User: An arginine sits on a helix of the FMN-binding protein from Fusobacterium, facing both chains of my antibody Fv. What surrounds it?

The target: MKKIILIGLMLLWSLLSFAERKEASAMGFKDEIRVILDMQGGKIVSIEVQHRDPERVAGPAIQQLKQEILSKQSVDVDDIAGATATSQGLRQAVQKAMEK

The starting Fv: VH: EVQLVESGGGLVQPGGSLRLSCAASGFTLRGFFMNWVRQAPGKGLEWVGEILSLPLVTTTHYAESVKGRFTISRDDSKNSLYLQMNSLKTEDTAVYYCARLFINLDPDVPEDARKMPWGQGTTVTVSS VL: DIVMTQTPLSLSVTPGQPASISCKSSQSLDDGYGDIFLNWVLQKPGQSPQRLIYEASNRDSGVPDRFSGSGSGTDFTLKISRVEAEDVGVYYCMQTVTGLTFGQGTKLEIK

Folding the sequences together gives this model.
Amino acid sequence: MKKIILIGLMLLWSLLSFAERKEASAMGFKDEIRVILDMQGGKIVSIEVQHRDPERVAGPAIQQLKQEILSKQSVDVDDIAGATATSQGLRQAVQKAMEK
Amino acid sequence: EVQLVESGGGLVQPGGSLRLSCAASGFTLRGFFMNWVRQAPGKGLEWVGEILSLPLVTTTHYAESVKGRFTISRDDSKNSLYLQMNSLKTEDTAVYYCARLFINLDPDVPEDARKMPWGQGTTVTVSS
Amino acid sequence: DIVMTQTPLSLSVTPGQPASISCKSSQSLDDGYGDIFLNWVLQKPGQSPQRLIYEASNRDSGVPDRFSGSGSGTDFTLKISRVEAEDVGVYYCMQTVTGLTFGQGTKLEIK
Repeated sequence: MKKIILIGLMLLWSLLSFAERKEASAMGFKDEIRVILDMQGGKIVSIEVQHRDPERVAGPAIQQLKQEILSKQSVDVDDIAGATATSQGLRQAVQKAMEK
Repeated sequence: EVQLVESGGGLVQPGGSLRLSCAASGFTLRGFFMNWVRQAPGKGLEWVGEILSLPLVTTTHYAESVKGRFTISRDDSKNSLYLQMNSLKTEDTAVYYCARLFINLDPDVPEDARKMPWGQGTTVTVSS
Repeated sequence: DIVMTQTPLSLSVTPGQPASISCKSSQSLDDGYGDIFLNWVLQKPGQSPQRLIYEASNRDSGVPDRFSGSGSGTDFTLKISRVEAEDVGVYYCMQTVTGLTFGQGTKLEIK
């Protein structure tokens, strides 16, 4: 019988069933931070960030936080010193997006 | 008692290489923009470049006059900043300073973090 | 690239008299959120530079209150209300929007 076919269908179904884009926003440093998450199988695959916080400080902070969140699959990461409001806004926006 | 101490200056021929060091004490480099600034004899201050390091992210930027020839790096275990200078030209002759810069978006910053310490400088002479 | 233009480039002042230095930038140094990325730096003869003023108008710790900074956007001023002999040196305005860019410097001398 078709045990190999059934296993193949389950694997294919798993790969195809869980891709999503989720969006949310939260307040950063005096302005909104918007995130777009690409989700697959309940995991964050990529994080796109749109912000108007001052780029020289906020840019490196956001890149640091994105890498930590992706690695840990959690917003339970430390805020970046000197960019705490930006950090909190990004973490909150990701959390909200994950909950949708 | 924040201090920055430059070293490694000297005489070098055009086309040569030299590595400068900046030892930091009284603070850790992480989270600060660390800068190299130079001053040619009898001239004003000229920015050379900067480095910002976070645990996973490091960014560097350079003045156009040194881009491709100079590289800024750091060693957190030695709390030290470096300037690797390659393809040196006579116009690179200067006193080289390191300086700490804190640019901050948070409302409550300790006064010591806001200070901008400079080192004493180290002299680089590029001459035949 | 942000260009910083200082005037005058040289200033000779009688002790006890005021001094004023102008700095103009080629683009705004404000971020629209109240931060101003303009600083003033003094280099005394034979010494390393030291910052006097940050965010256009805030004195660093230990800077005498006879030094004051003002301005926003592209036009900035450093004032010394009563010049003293220890104030001699070269004054630079310095932007921190992208990299560091210095004005040409203003040499202050005692007349």

Expert: That is R56, with each chain numbered sequentially and no antibody scheme applied. Everything said here about binding, contacts and outcomes alike, comes from computed structures and is not measured. I mark binder residues VH or VL, and unmarked residues belong to the target.

R56 forms a salt bridge with VH E50, lies against VH F33 and VH I103, and hydrogen bonds to the CDR-L3 backbone. CDR-H2 covers the helical surface around P60 and Q64, CDR-H3 reaches the stretch from G82 to T84, and CDR-L1 meets the loop at K30. Each step is compared with the reference, meaning the best design so far.

User: Does the VL D35I variant outperform the starting design at binding?

Expert: Yes, it is predicted to outperform it. In CDR-L1, the aspartate only grazes F29, whereas isoleucine rests against it. Elsewhere, VH F102 gains contact with G82 and VL Y33 with R52, while VH V57 loses contact with P60. A hydrocarbon side chain is plausibly a better neighbour for a phenyl ring than a carboxylate, which is costly to take out of water. This variant becomes the reference.

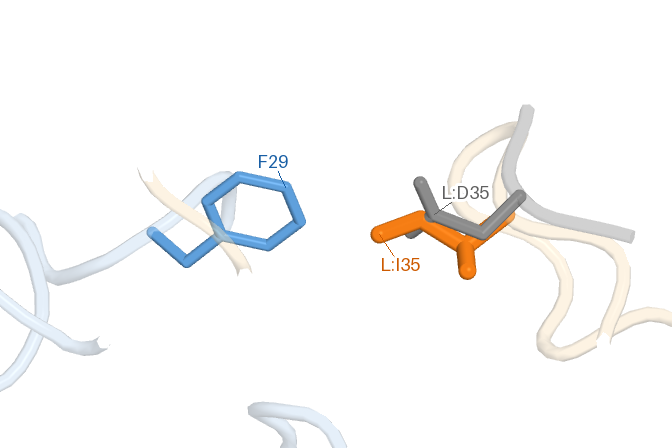
VL D35I beside target F29, with the old side chain in gray, the new one in orange and the target in blue. These views use one predicted model apiece and draw its polar contacts as dashes; the description keeps to bonds found in a majority of the models.

User: Is VL V97L something I'd regret ordering, binding-wise?

Expert: Not really; predicted binding is about unchanged. The valine, in CDR-L3, hydrogen bonds to R56 through its backbone, while leucine only brushes that residue. The lost bond has no evident cost, perhaps because the arginine has other partners. The reference keeps valine.

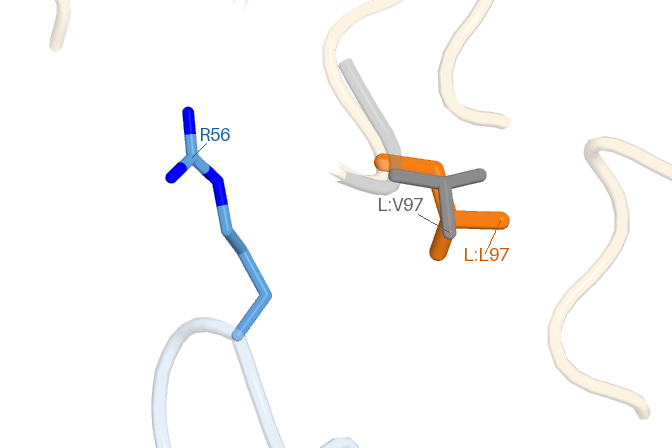
VL V97L with target R56.

User: Will the target be bound less tightly after VH I103L?

Expert: No, about equally tightly in the prediction. Either isomer at this CDR-H3 position lies against R56 and V57. VL F37 picks up contact with P54, while VL Y33 loses both its packing with R52 and its hydrogen bond to that residue's backbone. The spot seems to accept either branching pattern, and isoleucine stays.

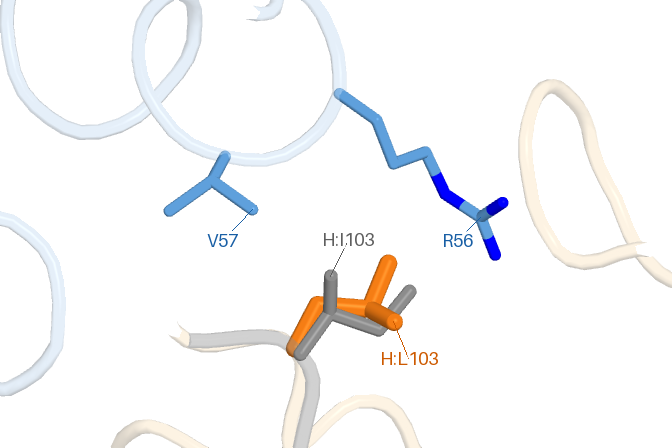
VH I103L next to target R56 and V57.

User: Evaluate how VH L54V affects this binder compared with the reference.

Expert: It is predicted to underperform the reference by a wide margin. From CDR-H2, leucine spans P60 and Q64 on the helix and I80 in a loop, but valine reaches only Q64. VL Y33 also loses a hydrogen bond to target D31, and a new contact between VH D106 and A83 does not compensate. Both side chains are hydrophobic, so the likely issue is reach: valine is a carbon shorter and no longer bridges helix and loop. Leucine stays.

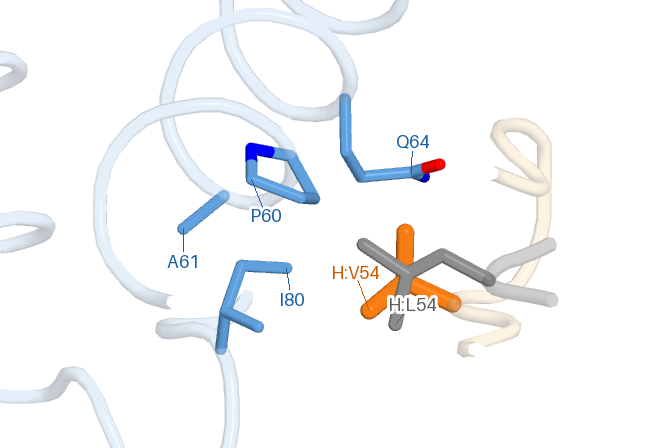
VH L54V among target P60, A61, Q64 and I80.

User: Would you keep the VL V97T variant or drop it?

Expert: Either way; computed binding hardly shifts. Threonine resembles valine in shape but carries a hydroxyl. Like leucine here, it gives up the backbone hydrogen bond to R56 and retains only a glancing contact, which suggests that this side chain matters little. The reference is unchanged.

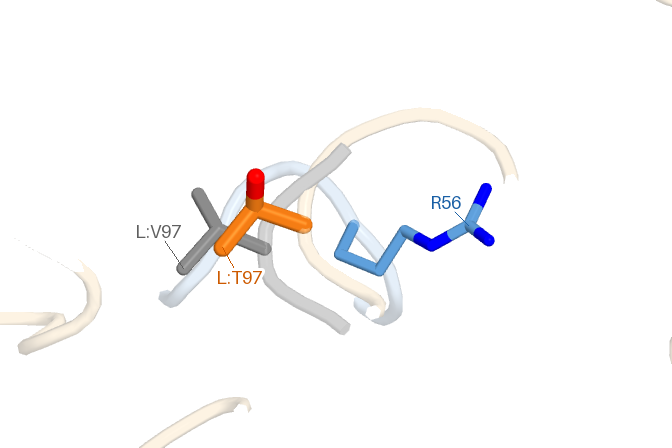
VL V97T with target R56.

User: Does VH F33Y leave binding intact?

Expert: Yes, and it is predicted to improve it. The phenylalanine in CDR-H1 already lies against R56. Tyrosine preserves that contact and adds a hydrogen bond to the arginine's backbone, and VL F37 now settles against R56 too. The gain probably comes from placing a hydroxyl within reach of a main-chain partner without sacrificing the ring. The mutation joins VL D35I in the reference.

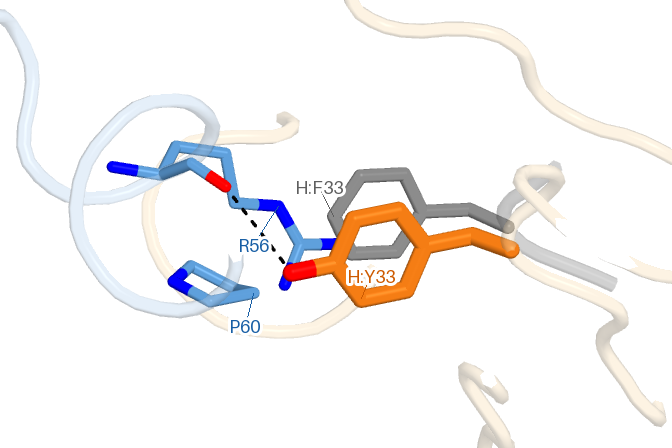
VH F33Y beside target R56 and P60.

User: Does the VH N104T variant outperform that reference?

Expert: Yes, its modelled binding is better. The asparagine in CDR-H3 only skims V57 and G82, whereas threonine hydrogen bonds to the G82 backbone. Glycine has no side chain to shield its main chain, which may suit a short polar partner. The variant comes out ahead even though VL I35 loses its contact with F29, and the mutation is carried forward.

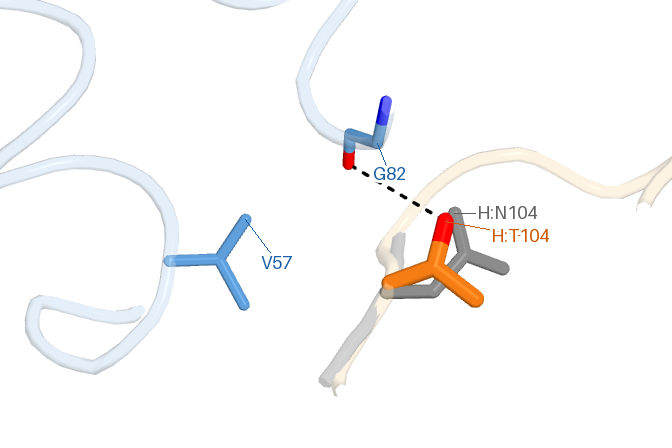
VH N104T near target V57 and G82.

User: Would I regret ordering VL Y33E?

Expert: Not really; binding is expected to stay much the same. This CDR-L1 tyrosine leans on F29 and K30, hydrogen bonds to target D31, and bonds to K30 through its own backbone. Glutamate retains only the backbone bond, and VL D31 also loses contact with P54. The contacts do not explain why so much can go at no apparent cost. Tyrosine remains in the reference.

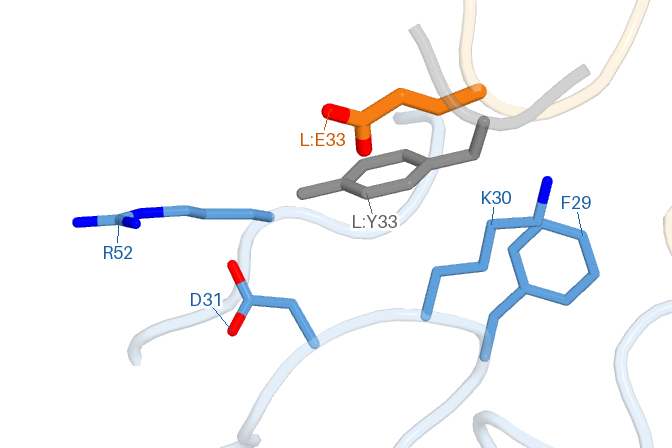
VL Y33E with target F29, K30, D31 and R52.

User: Will VH P55T loosen the hold on the target?

Expert: No, the predicted hold is about as tight. Proline in CDR-H2 sits against Q64, and threonine replaces that contact with a hydrogen bond from its backbone to the same residue. Unlike proline, threonine has a backbone NH to donate, so this may be an even trade of packing for polar contact. Proline stays.

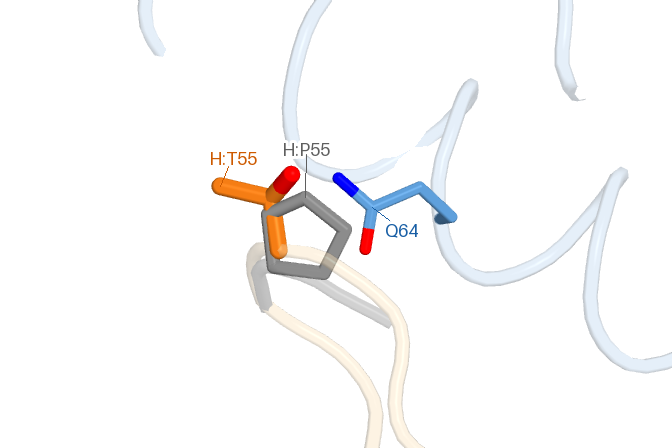
VH P55T beside target Q64.

User: How does VL F37Y compare with the reference?

Expert: It probably matches the reference in predicted binding. Both rings lie against R56 from CDR-L1, and the added hydroxyl finds no hydrogen bond on the target. Compare VH F33Y, where the same chemical change does find one: a hydroxyl seems to pay only when a partner is in position. The reference keeps VL F37.

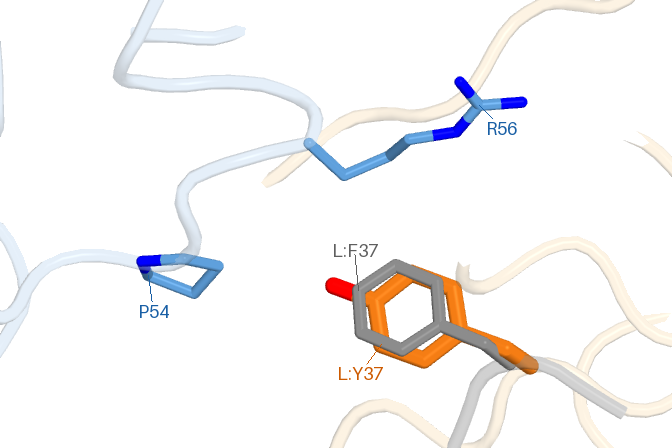
VL F37Y near target P54 and R56.

User: Would you keep or drop VH D106M?

Expert: Drop it; predicted binding suffers. This CDR-H3 aspartate hydrogen bonds to the backbone of G82 and T84 and to the T84 side chain. Methionine still touches both residues but makes none of those bonds. Here a target loop runs into a helix, an arrangement that often exposes backbone NH groups, and a carboxylate probably satisfies them as a thioether cannot. Aspartate stays.

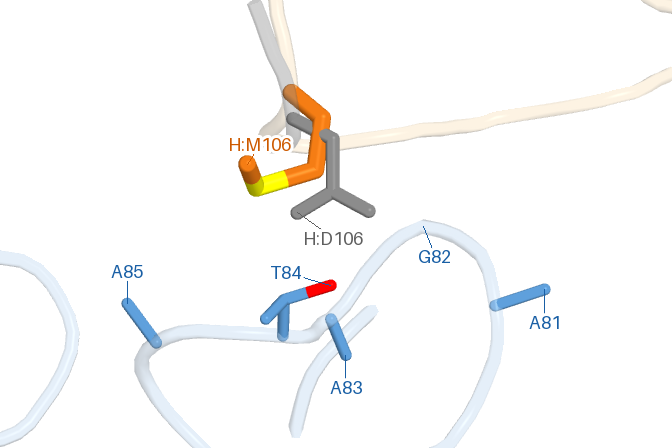
VH D106M alongside target A81, G82, A83, T84 and A85.

User: Does VH L105W leave binding intact?

Expert: No, it impairs binding in the prediction. Leucine, also in CDR-H3, nestles among F29, P54 and V57 while its backbone hydrogen bonds to that of G82. Tryptophan keeps those nonpolar neighbours and adds D53, and VH T104 gains packing with G82, but the bond between the backbones disappears. The bulky indole may push the main chain out of position, so touching more of the target need not help. Leucine is retained.

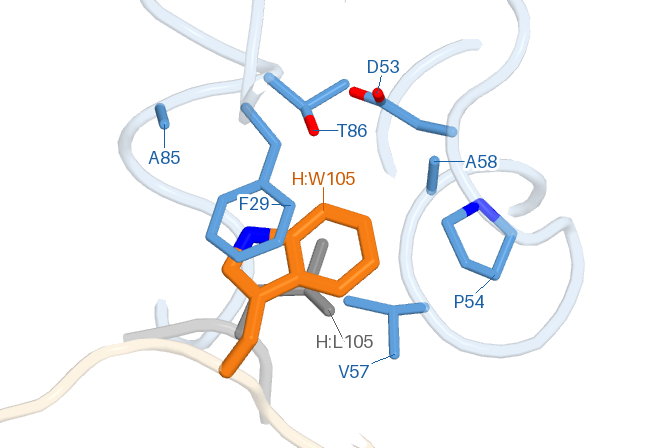
VH L105W among target F29, D53, P54, V57, A58, A85 and T86.

User: Does VL T96S outperform the reference?

Expert: No, they are predicted to perform alike. This CDR-L3 residue hydrogen bonds to R56 through its backbone, which serine does too, so the methyl group appears dispensable. VL I35 regains contact with F29 without a clear benefit. This step leaves the reference as it is.

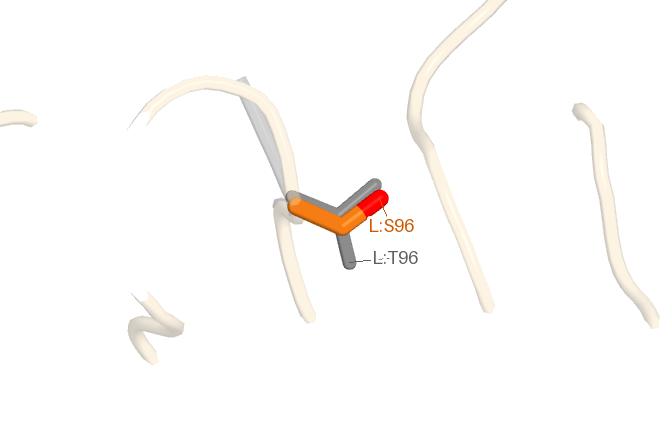
VL T96S, with no target residue close enough to be drawn.

User: Is VH P55H an order I'd regret?

Expert: Not really; modelled binding is essentially the same. Histidine behaves as threonine does here, exchanging proline's packing against Q64 for a backbone hydrogen bond to it. The imidazole adds no steady contact of its own, and the mutation is not carried forward.

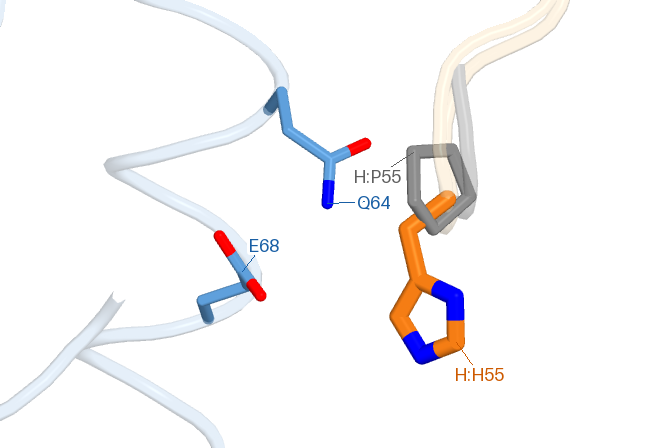
VH P55H near target Q64 and E68.

User: Will the target be bound less tightly after VH P55Q?

Expert: No, it is expected to be bound about as tightly. Again the packing with Q64 gives way to a backbone hydrogen bond. With threonine, histidine and glutamine all behaving alike, the position appears to tolerate quite different polar side chains. Proline remains.

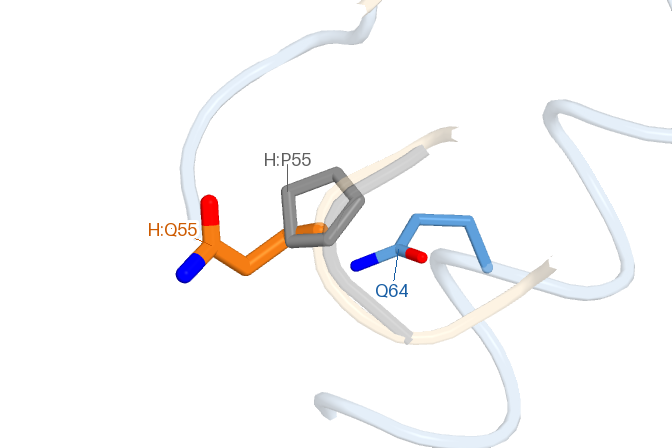
VH P55Q beside target Q64.

User: Evaluate VH F102H against the reference.

Expert: It probably matches the reference, going by the prediction. The phenylalanine in CDR-H3 rests against G82, while histidine has no lasting contact with the target. That ring contact seems to contribute little, perhaps because neighbouring residues already hold G82 by hydrogen bonds. Phenylalanine stays.

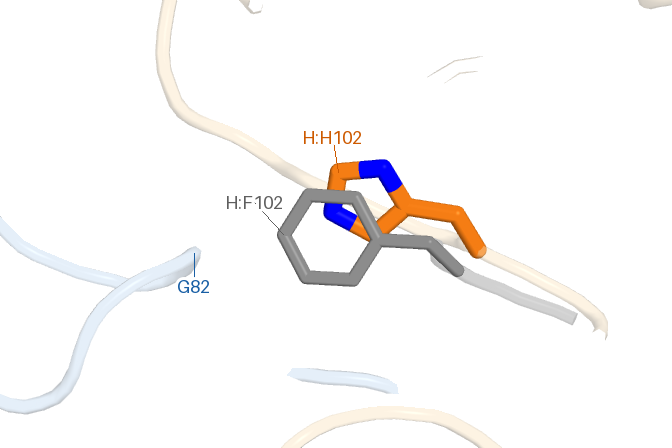
VH F102H with target G82.

User: Which design comes out best overall?

Expert: The one combining VL D35I, VH F33Y and VH N104T. Its predicted binding is far better than that of the starting design, and its interface is modelled with confidence.

Its sequence: VH: EVQLVESGGGLVQPGGSLRLSCAASGFTLRGFYMNWVRQAPGKGLEWVGEILSLPLVTTTHYAESVKGRFTISRDDSKNSLYLQMNSLKTEDTAVYYCARLFITLDPDVPEDARKMPWGQGTTVTVSS VL: DIVMTQTPLSLSVTPGQPASISCKSSQSLDDGYGIIFLNWVLQKPGQSPQRLIYEASNRDSGVPDRFSGSGSGTDFTLKISRVEAEDVGVYYCMQTVTGLTFGQGTKLEIK

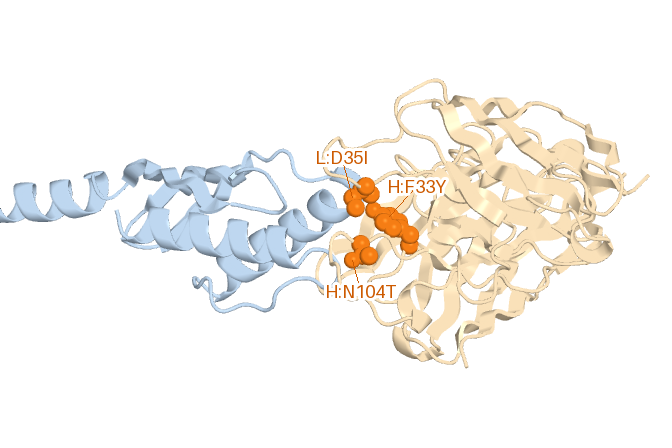
The whole final complex, with the target in pale blue, the binder in pale orange and the side chains that differ from the start as orange spheres.

User: So what does this target want from a binder?

Expert: The predictions favor surrounding R56 with complementary chemistry: a carboxylate at VH E50, aliphatic packing at VH I103, an aromatic ring at VL F37, backbone hydrogen bonds from CDR-L3, and a tyrosine at VH Y33 that also reaches the arginine's main chain. No step varies VH E50, so its importance is inferred from the structure alone.

Along G82 to T84, they favor short polar side chains that bond to the target backbone, as VH T104 and VH D106 do. The nonpolar patches call for the right size, with VH L54 bridging P60, Q64 and I80, and VH L105 fitting among F29, P54 and V57. VL I35 is preferred to aspartate near F29, although that contact comes and goes and is absent from the final model.

The mutations to avoid are those that shorten VH L54, put a bulky ring in place of VH L105, or strip the hydrogen bonds from VH D106. The replacements tried at VH P55, VH F102, VH I103, VL Y33, VL F37, VL T96 and VL V97 leave predicted binding about level, so those positions offer the most room for variation.